Nanobody variants against Cmr5

The target is the bacterial CRISPR type III-B/RAMP module-associated protein Cmr5.

Target sequence: MEFSKAELEKAISLLSSTIINCEKMQLKFSEGTSQHSLLRNRIKALYISKSLLSWDKTTNYTRKDLREALPPIVSIINKTKKAQSKYEKGSSQFNRFQHIIQAMLISKTFIESQINIDSEL

Starting nanobody: QVQLVESGGGLVQPGGSLRLSCAASGFTSSDYSYYYMGWFRQAPGQGLEAVAAISDDGETTYYADSVKGRFTISRDNSKNTLYLQMNSLRAEDTAVYYCAAGNVFDRRDYGLIEYWGQGTLVTVSS

Predicted starting complex, target first:
């Protein structure tokens, strides 16, 4: 573990707000559409991330669940980096994006670590 | 808290025109000019359809094929306002139109949209 308690708490807060926004958006699309499925996979990946960062053992995630959570997390990172690139370093919007990117990088690290732990069992 | 409020909807005959406006307010930790903006619509019994989108600086636009050449999206960052000029309206343009704001312009990933308006009804009927 290479992250401070403060970094983890901020990441958990950003994960929580992102989940809420994605769930509101998902309600606008019918089940069976590609847009609904994209949001379902993203929401699941964010819940997995939040559980791992919070040390919440109440939900069991399979190795398949963990591996499938990585692409949605990486997608958020890549798209947020693209949005950030047009803003000046140190600006409020640049910093806002940097916080989201860091939360997702922490999430990616925890998911990858958990996959490795599970593979050694 | 961020609010997006659409106006300008109403009843219009086929071939007619309407101009939709979206007033944005309540940005405290960010600025309206940092957001990609878009118009979405939902016809009765159908899912959401992206209609048009515009980059934060207004230089890049996207239009659905069904509205190209008839609709024009624009924005005025000094007034925190988004516009949709709708010309040559058809019955199939009848829908509730929503203003939306997001961080990333991706027509295949609507989950990146952070804020939505309440909608304004456009009815195209003779």
């Amino acid at each position: 573990m290479e992250f401070s308690k403060a970094e983890l708490e901020k990441a958990i807060s950003l994960l929580s707000s992102t989940i809420i926004n994605c769930e509101k958006m998902q309600l606008k699309f019918s089940e069976g559409t590609s847009q609904h499925s994209l949001l379902r996979n993203r929401i699941k990946a964010l819940y997995i991330s939040k559980s791992l960062l919070s040390w919440d053992k109440t939900t069991n995630y399979t190795r398949k669940d963990l591996r499938e959570a990585l692409p949605p997390i990486v997608s958020i990172i890549n798209k947020t980096k693209k949005a950030q690139s047009k803003y000046e370093k140190g600006s409020s919007q640049f910093n806002r994006f940097q916080h989201i990117i860091q939360a997702m990088l922490i999430s990616k690290t925890f998911i990858e670590s958990q996959i490795n732990i599970d593979s050694e069992l | 808290q961020v609010q997006l409020v659409e106006s300008g909807g109403g009843l219009v005959q086929p071939g007619g025109s309407l101009r939709l406006s979206c007033a944005a307010s309540g940005f405290t930790s960010s600025d309206y000019s940092y957001y990609y903006m878009g118009w979405f619509r939902q016809a009765p019994g159908q899912g959401l359809e992206a209609v048009a989108a515009i980059s934060d600086d207004g230089e890049t636009t996207y239009y659905a094929d069904s509205v190209k050449g008839r609709f024009t999206i624009s924005r005025d960052n000094s007034k925190n306002t988004l516009y949709l000029q709708m010309n040559s309206l058809r019955a199939e343009d009848t829908a509730v139109y929503y203003c939306a704001a997001g961080n990333v312009f991706d027509r295949r990933d609507y989950g990146l949209i952070e804020y939505w308006g309440q909608g304004t009804l456009v009815t195209v009927s003779s």

All structures and effects on binding here are computed, so they are plausible estimates rather than measurements.

1. What does D109N, in the binder's CDR3, do? Predicted affinity falls sharply. D109 forms salt bridges with target R42 and K79 and rests against L38, whereas the variant cannot be placed reliably. Asparagine keeps the size but drops the charge, so the charge probably matters.

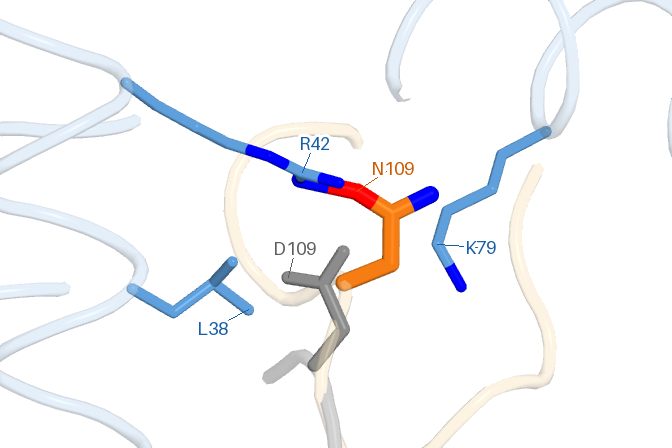
D109N beside target L38, R42 and K79, with the old side chain gray, the new one orange and target residues blue. Throughout, dashed lines are the polar contacts of just the one model drawn; the text goes by what most predictions agree on, which may be fewer bonds.

2. How does D106N+R108Q+Y110F, all in CDR3, compare with the start? The modelled interaction gets weaker. In the incumbent, D106 pairs with target K79, R108 grazes target L38, and Y110 lies against target F29 and Q35. The new pose is uncertain, and the lost charges cannot be separated from the lost hydroxyl.

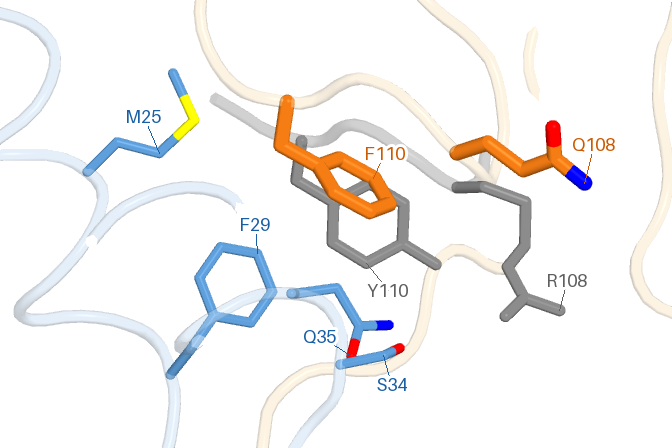
Y110F and R108Q with target M25, F29, S34 and Q35.

3. And R108I+Y110F? It is far inferior by the score, with no dependable pose. Because binder R108 only skims target L38, suspicion leans toward the more engaged Y110, though neither change is tested alone.

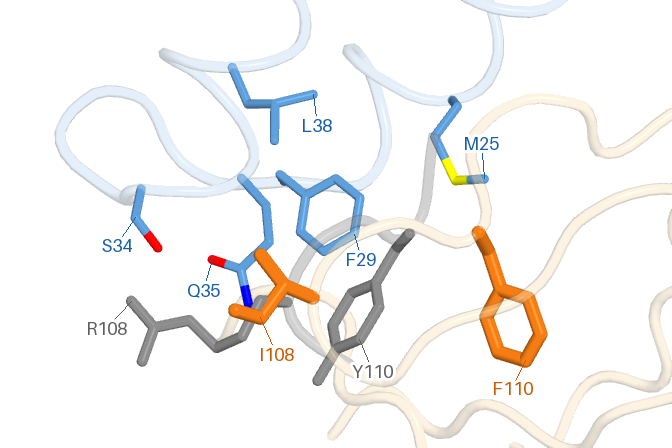
Y110F and R108I near target M25, F29, Q35 and L38.

4. What follows from S30R+I113V, in CDR1 and CDR3? The pair is expected to reduce affinity. Binder S30 brushes target Q93, and I113 leans on target M25. Valine may shorten that hydrophobic contact, or arginine may fit poorly; the variant's uncertain placement leaves both possible.

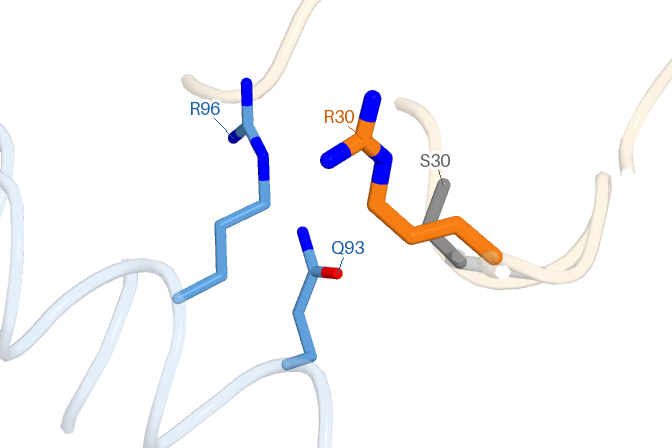
S30R with target Q93 and R96.

5. How does CDR3 respond to Y110N+L112D? Predicted affinity drops steeply, and no clear binding mode emerges. The ring against target F29 and Q35 goes, as does the leucine against target K79. Small polar side chains probably cannot replace that nonpolar surface.

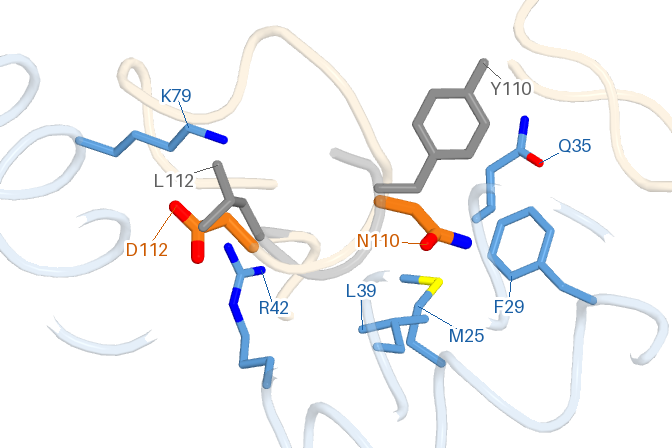
L112D and Y110N laid onto the incumbent's pose, near target M25, F29, Q35, R42 and K79.

6. What about N103K+E114A, in the same loop? The modelled interaction weakens and its geometry becomes doubtful. In the incumbent, N103 touches target F97 and E114 forms a salt bridge with target R96. Removing an acid while adding a base plausibly suits this arginine's neighbourhood poorly.

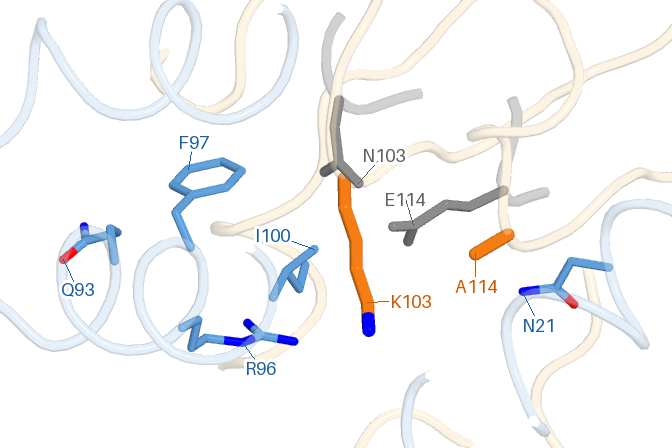
N103K and E114A near target Q93, R96 and F97.

7. Where does V104I+D109G, also in CDR3, rank? Far below the incumbent by the score, and without a trustworthy pose. Binder V104 has only glancing contact with target K79 and A83. Glycine removes the carboxylate of D109, which round 1 makes the likelier cause.

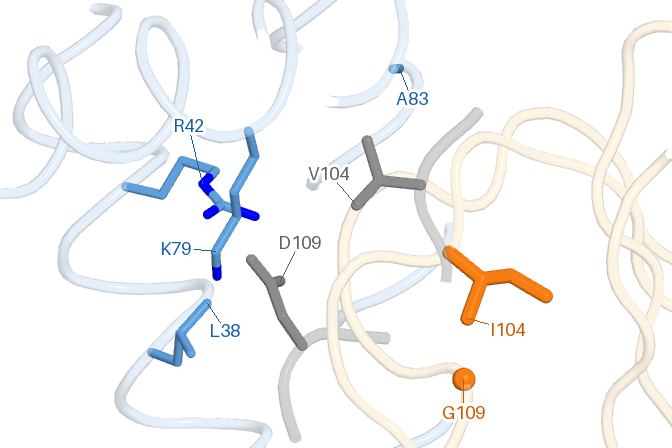
D109G and V104I laid onto the incumbent's pose, with target L38, R42, K79 and A83.

8. What happens with Y34S, in CDR1? Predicted affinity holds about level, so the start remains the incumbent. Tyrosine contacts target Y87 and Q93, with a backbone hydrogen bond to Y87. Serine keeps Q93 and hydrogen-bonds to target R96, which binder Y35 now also meets. Gains and losses appear to cancel.

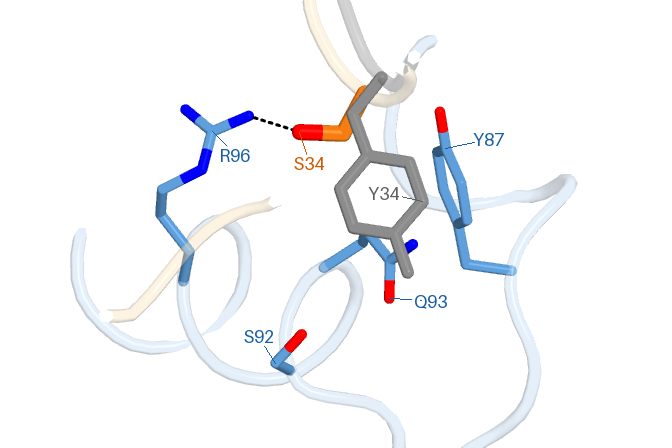
Y34S with target Y87, S92, Q93 and R96.

9. How does S33R+E59S, in CDR1 and CDR2, fare? Predicted affinity rises, and this becomes the incumbent. Neither position makes a consistent contact with the target before or after, so the contacts do not explain the gain.

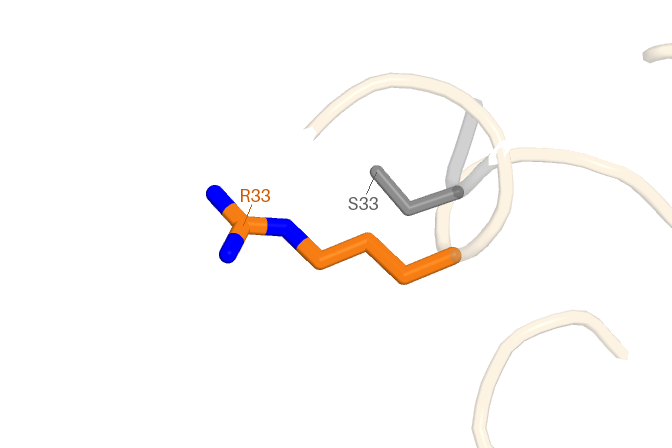
S33R, with no target residue close enough to draw.

10. What comes of R33S+Y34S+D56G, in the same loops? The modelled interaction gets much stronger, and all three changes carry forward alongside E59S. Restored S33 now grazes target Y87. S34 loses the tyrosine's backbone hydrogen bond to target K86 but touches Q93 as well as Y87, while G56 gives up a salt bridge to K86. Smaller side chains may let the loops settle differently, but no single change can take the credit.

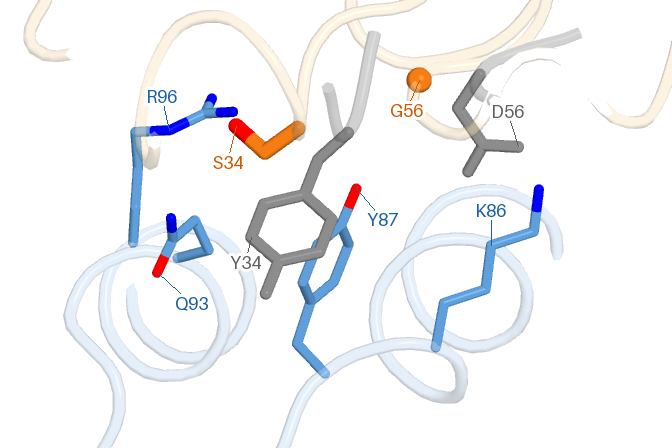
Y34S and D56G with target K86, Y87, Q93 and R96.

11. What does D109A do in this background? It is expected to reduce affinity greatly. The incumbent's D109 still bridges target R42 and K79 while lying against L38 and K79. A methyl group cannot pair with those charges, which may be why the pose becomes unreliable.

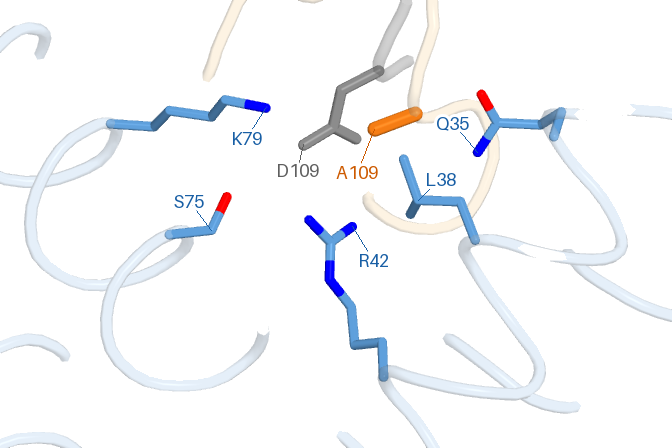
D109A laid onto the incumbent's pose, near target L38, R42 and K79.

12. And D109S? Predicted affinity again plunges, leaving no convincing placement. Serine can hydrogen-bond, but a short, neutral side chain seems no substitute for a carboxylate between target R42 and K79.

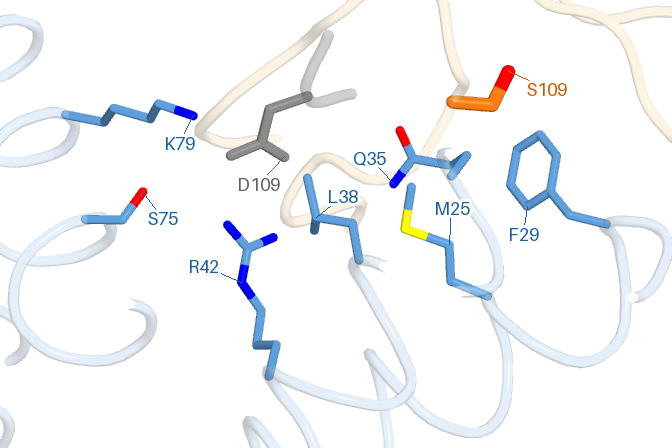
D109S laid onto the incumbent's pose, near target L38, R42, S75 and K79.

13. What is the effect of S55I+Y110F+I113E, across CDR2 and CDR3? The variant is far inferior by the score. Binder S55 scarcely reaches target K86, whereas Y110 covers target M25, F29 and Q35, with a backbone hydrogen bond to Q35. Binder I113 also meets M25, where a charge is probably unwelcome. With the new pose unresolved, blame cannot be divided.

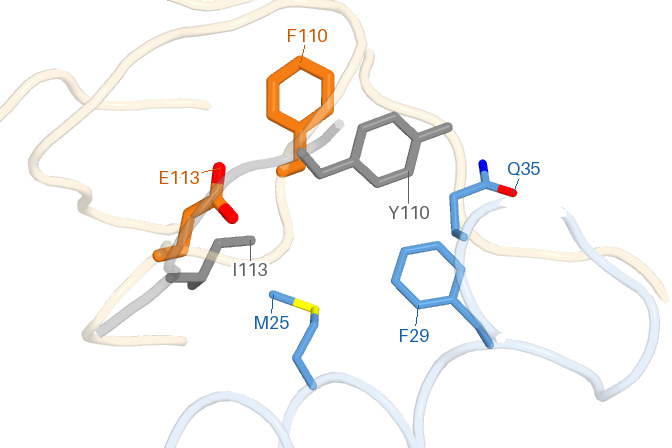
Y110F and I113E with target M25, F29 and Q35.

14. How does D109L compare? The modelled interaction becomes far weaker, and its arrangement unclear. Leucine could in principle suit target L38, but hydrophobic bulk apparently cannot repay the lost salt bridges to R42 and K79.

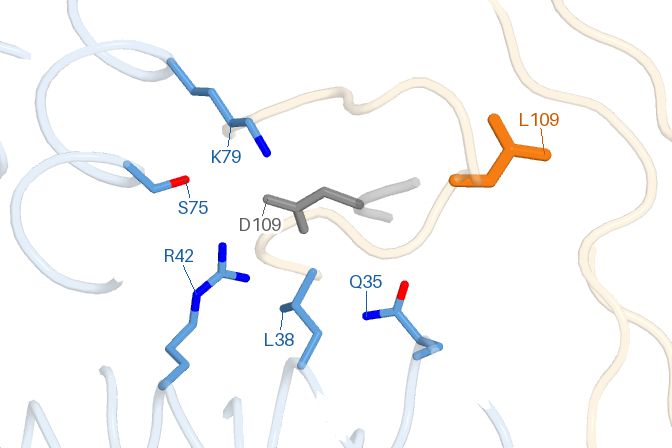
D109L laid onto the incumbent's pose, near target L38, R42 and K79.

15. What about Y35M+Y110F, in CDR1 and CDR3? Predicted affinity falls a long way, with no secure pose. The binder loses the ring that lies against target R96, along with the hydroxyl of Y110. Every variant carrying Y110F has fared worse, but always with other changes, so the hydroxyl's importance remains a suspicion.

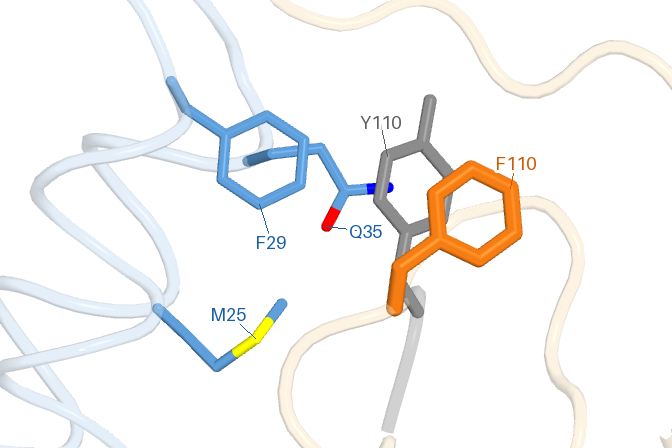
Y110F with target M25, F29 and Q35.

16. Where does D31E+D109S land? It is expected to reduce affinity severely. In the incumbent, D31 of CDR1 hydrogen-bonds to target S92; the variant's contacts are too uncertain to read. D109S alone causes a large loss in round 12, so this says little about the longer acid at 31.

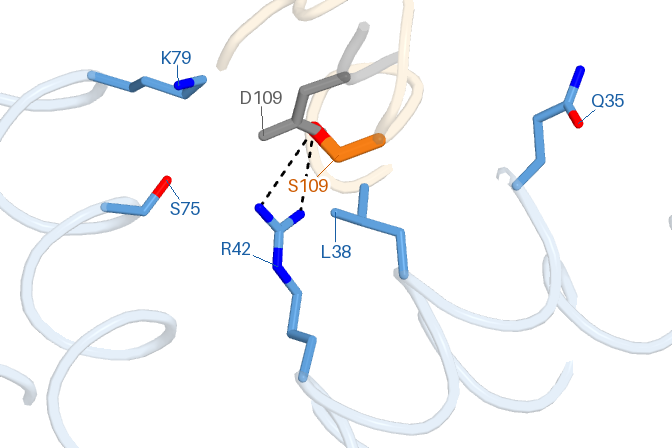
D109S near target Q35, L38, R42 and K79.

17. What does D57L, in CDR2, do? It is expected to enhance affinity, and the variant becomes the incumbent. Aspartate only brushes target K86, whereas leucine settles against target Y87, and binder S33 gains a hydrogen bond to target Q93. A nonpolar side chain on an aromatic ring plausibly contributes more than a loosely placed charge.

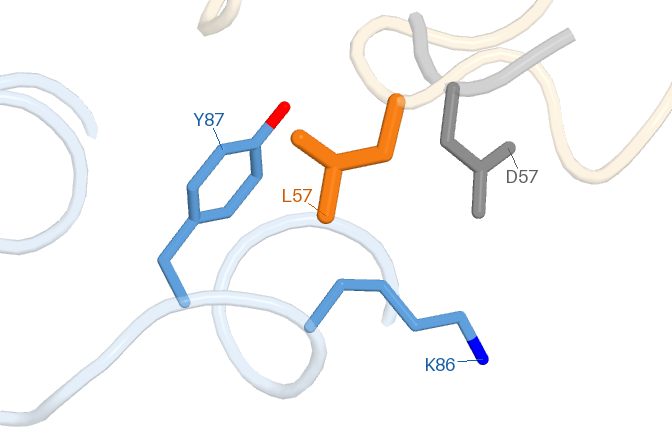
D57L with target K86 and Y87.

18. And Y35N, in CDR1? The modelled interaction gets much weaker, and the incumbent stays. Y35 lies against target R96, while the asparagine variant has no reliable placement. A broad aromatic ring probably suits that arginine in a way a small amide cannot, which also fits round 15.

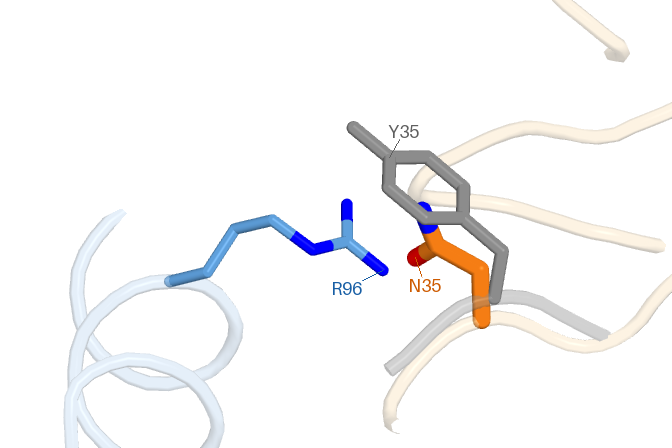
Y35N laid onto the incumbent's pose, with target R96.

The best design overall comes from round 17. It differs from the start by Y34S+D56G+D57L+E59S, is far superior by the score, and has a confidently modelled interface.

Final sequence: QVQLVESGGGLVQPGGSLRLSCAASGFTSSDYSSYYMGWFRQAPGQGLEAVAAISGLGSTTYYADSVKGRFTISRDNSKNTLYLQMNSLRAEDTAVYYCAAGNVFDRRDYGLIEYWGQGTLVTVSS

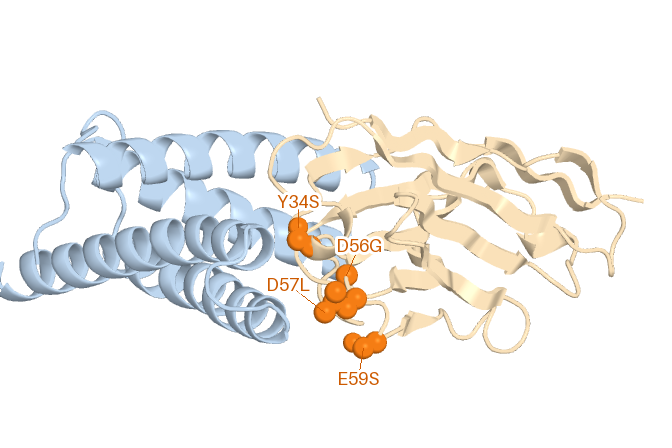
The final complex, with the target pale blue, the binder pale orange and side chains that differ from the start as orange spheres.

What, then, does Cmr5 want from a binder? The predictions most clearly favor aspartate at binder 109, between target R42 and K79. Other acids accompany it, D106 at target K79 and E114 at target R96, though neither is tested alone. Around target M25 and F29, they favor keeping binder Y110 and I113, with binder L112 against target T18 and R42. Framework F40, L48 and W116 cover the patch at target K28 and F29, but are never varied.

In CDR1 and CDR2, the predictions favor tyrosine at 35 against target R96, leucine at 57 against target Y87, and small residues at 33, 34 and 56 taken together. They argue against neutralizing 109 or removing the ring at 35 and, less directly, against altering Y110 or putting acids at 112 and 113. Not every salt bridge needs keeping: the best design does without the one from binder D56 to target K86.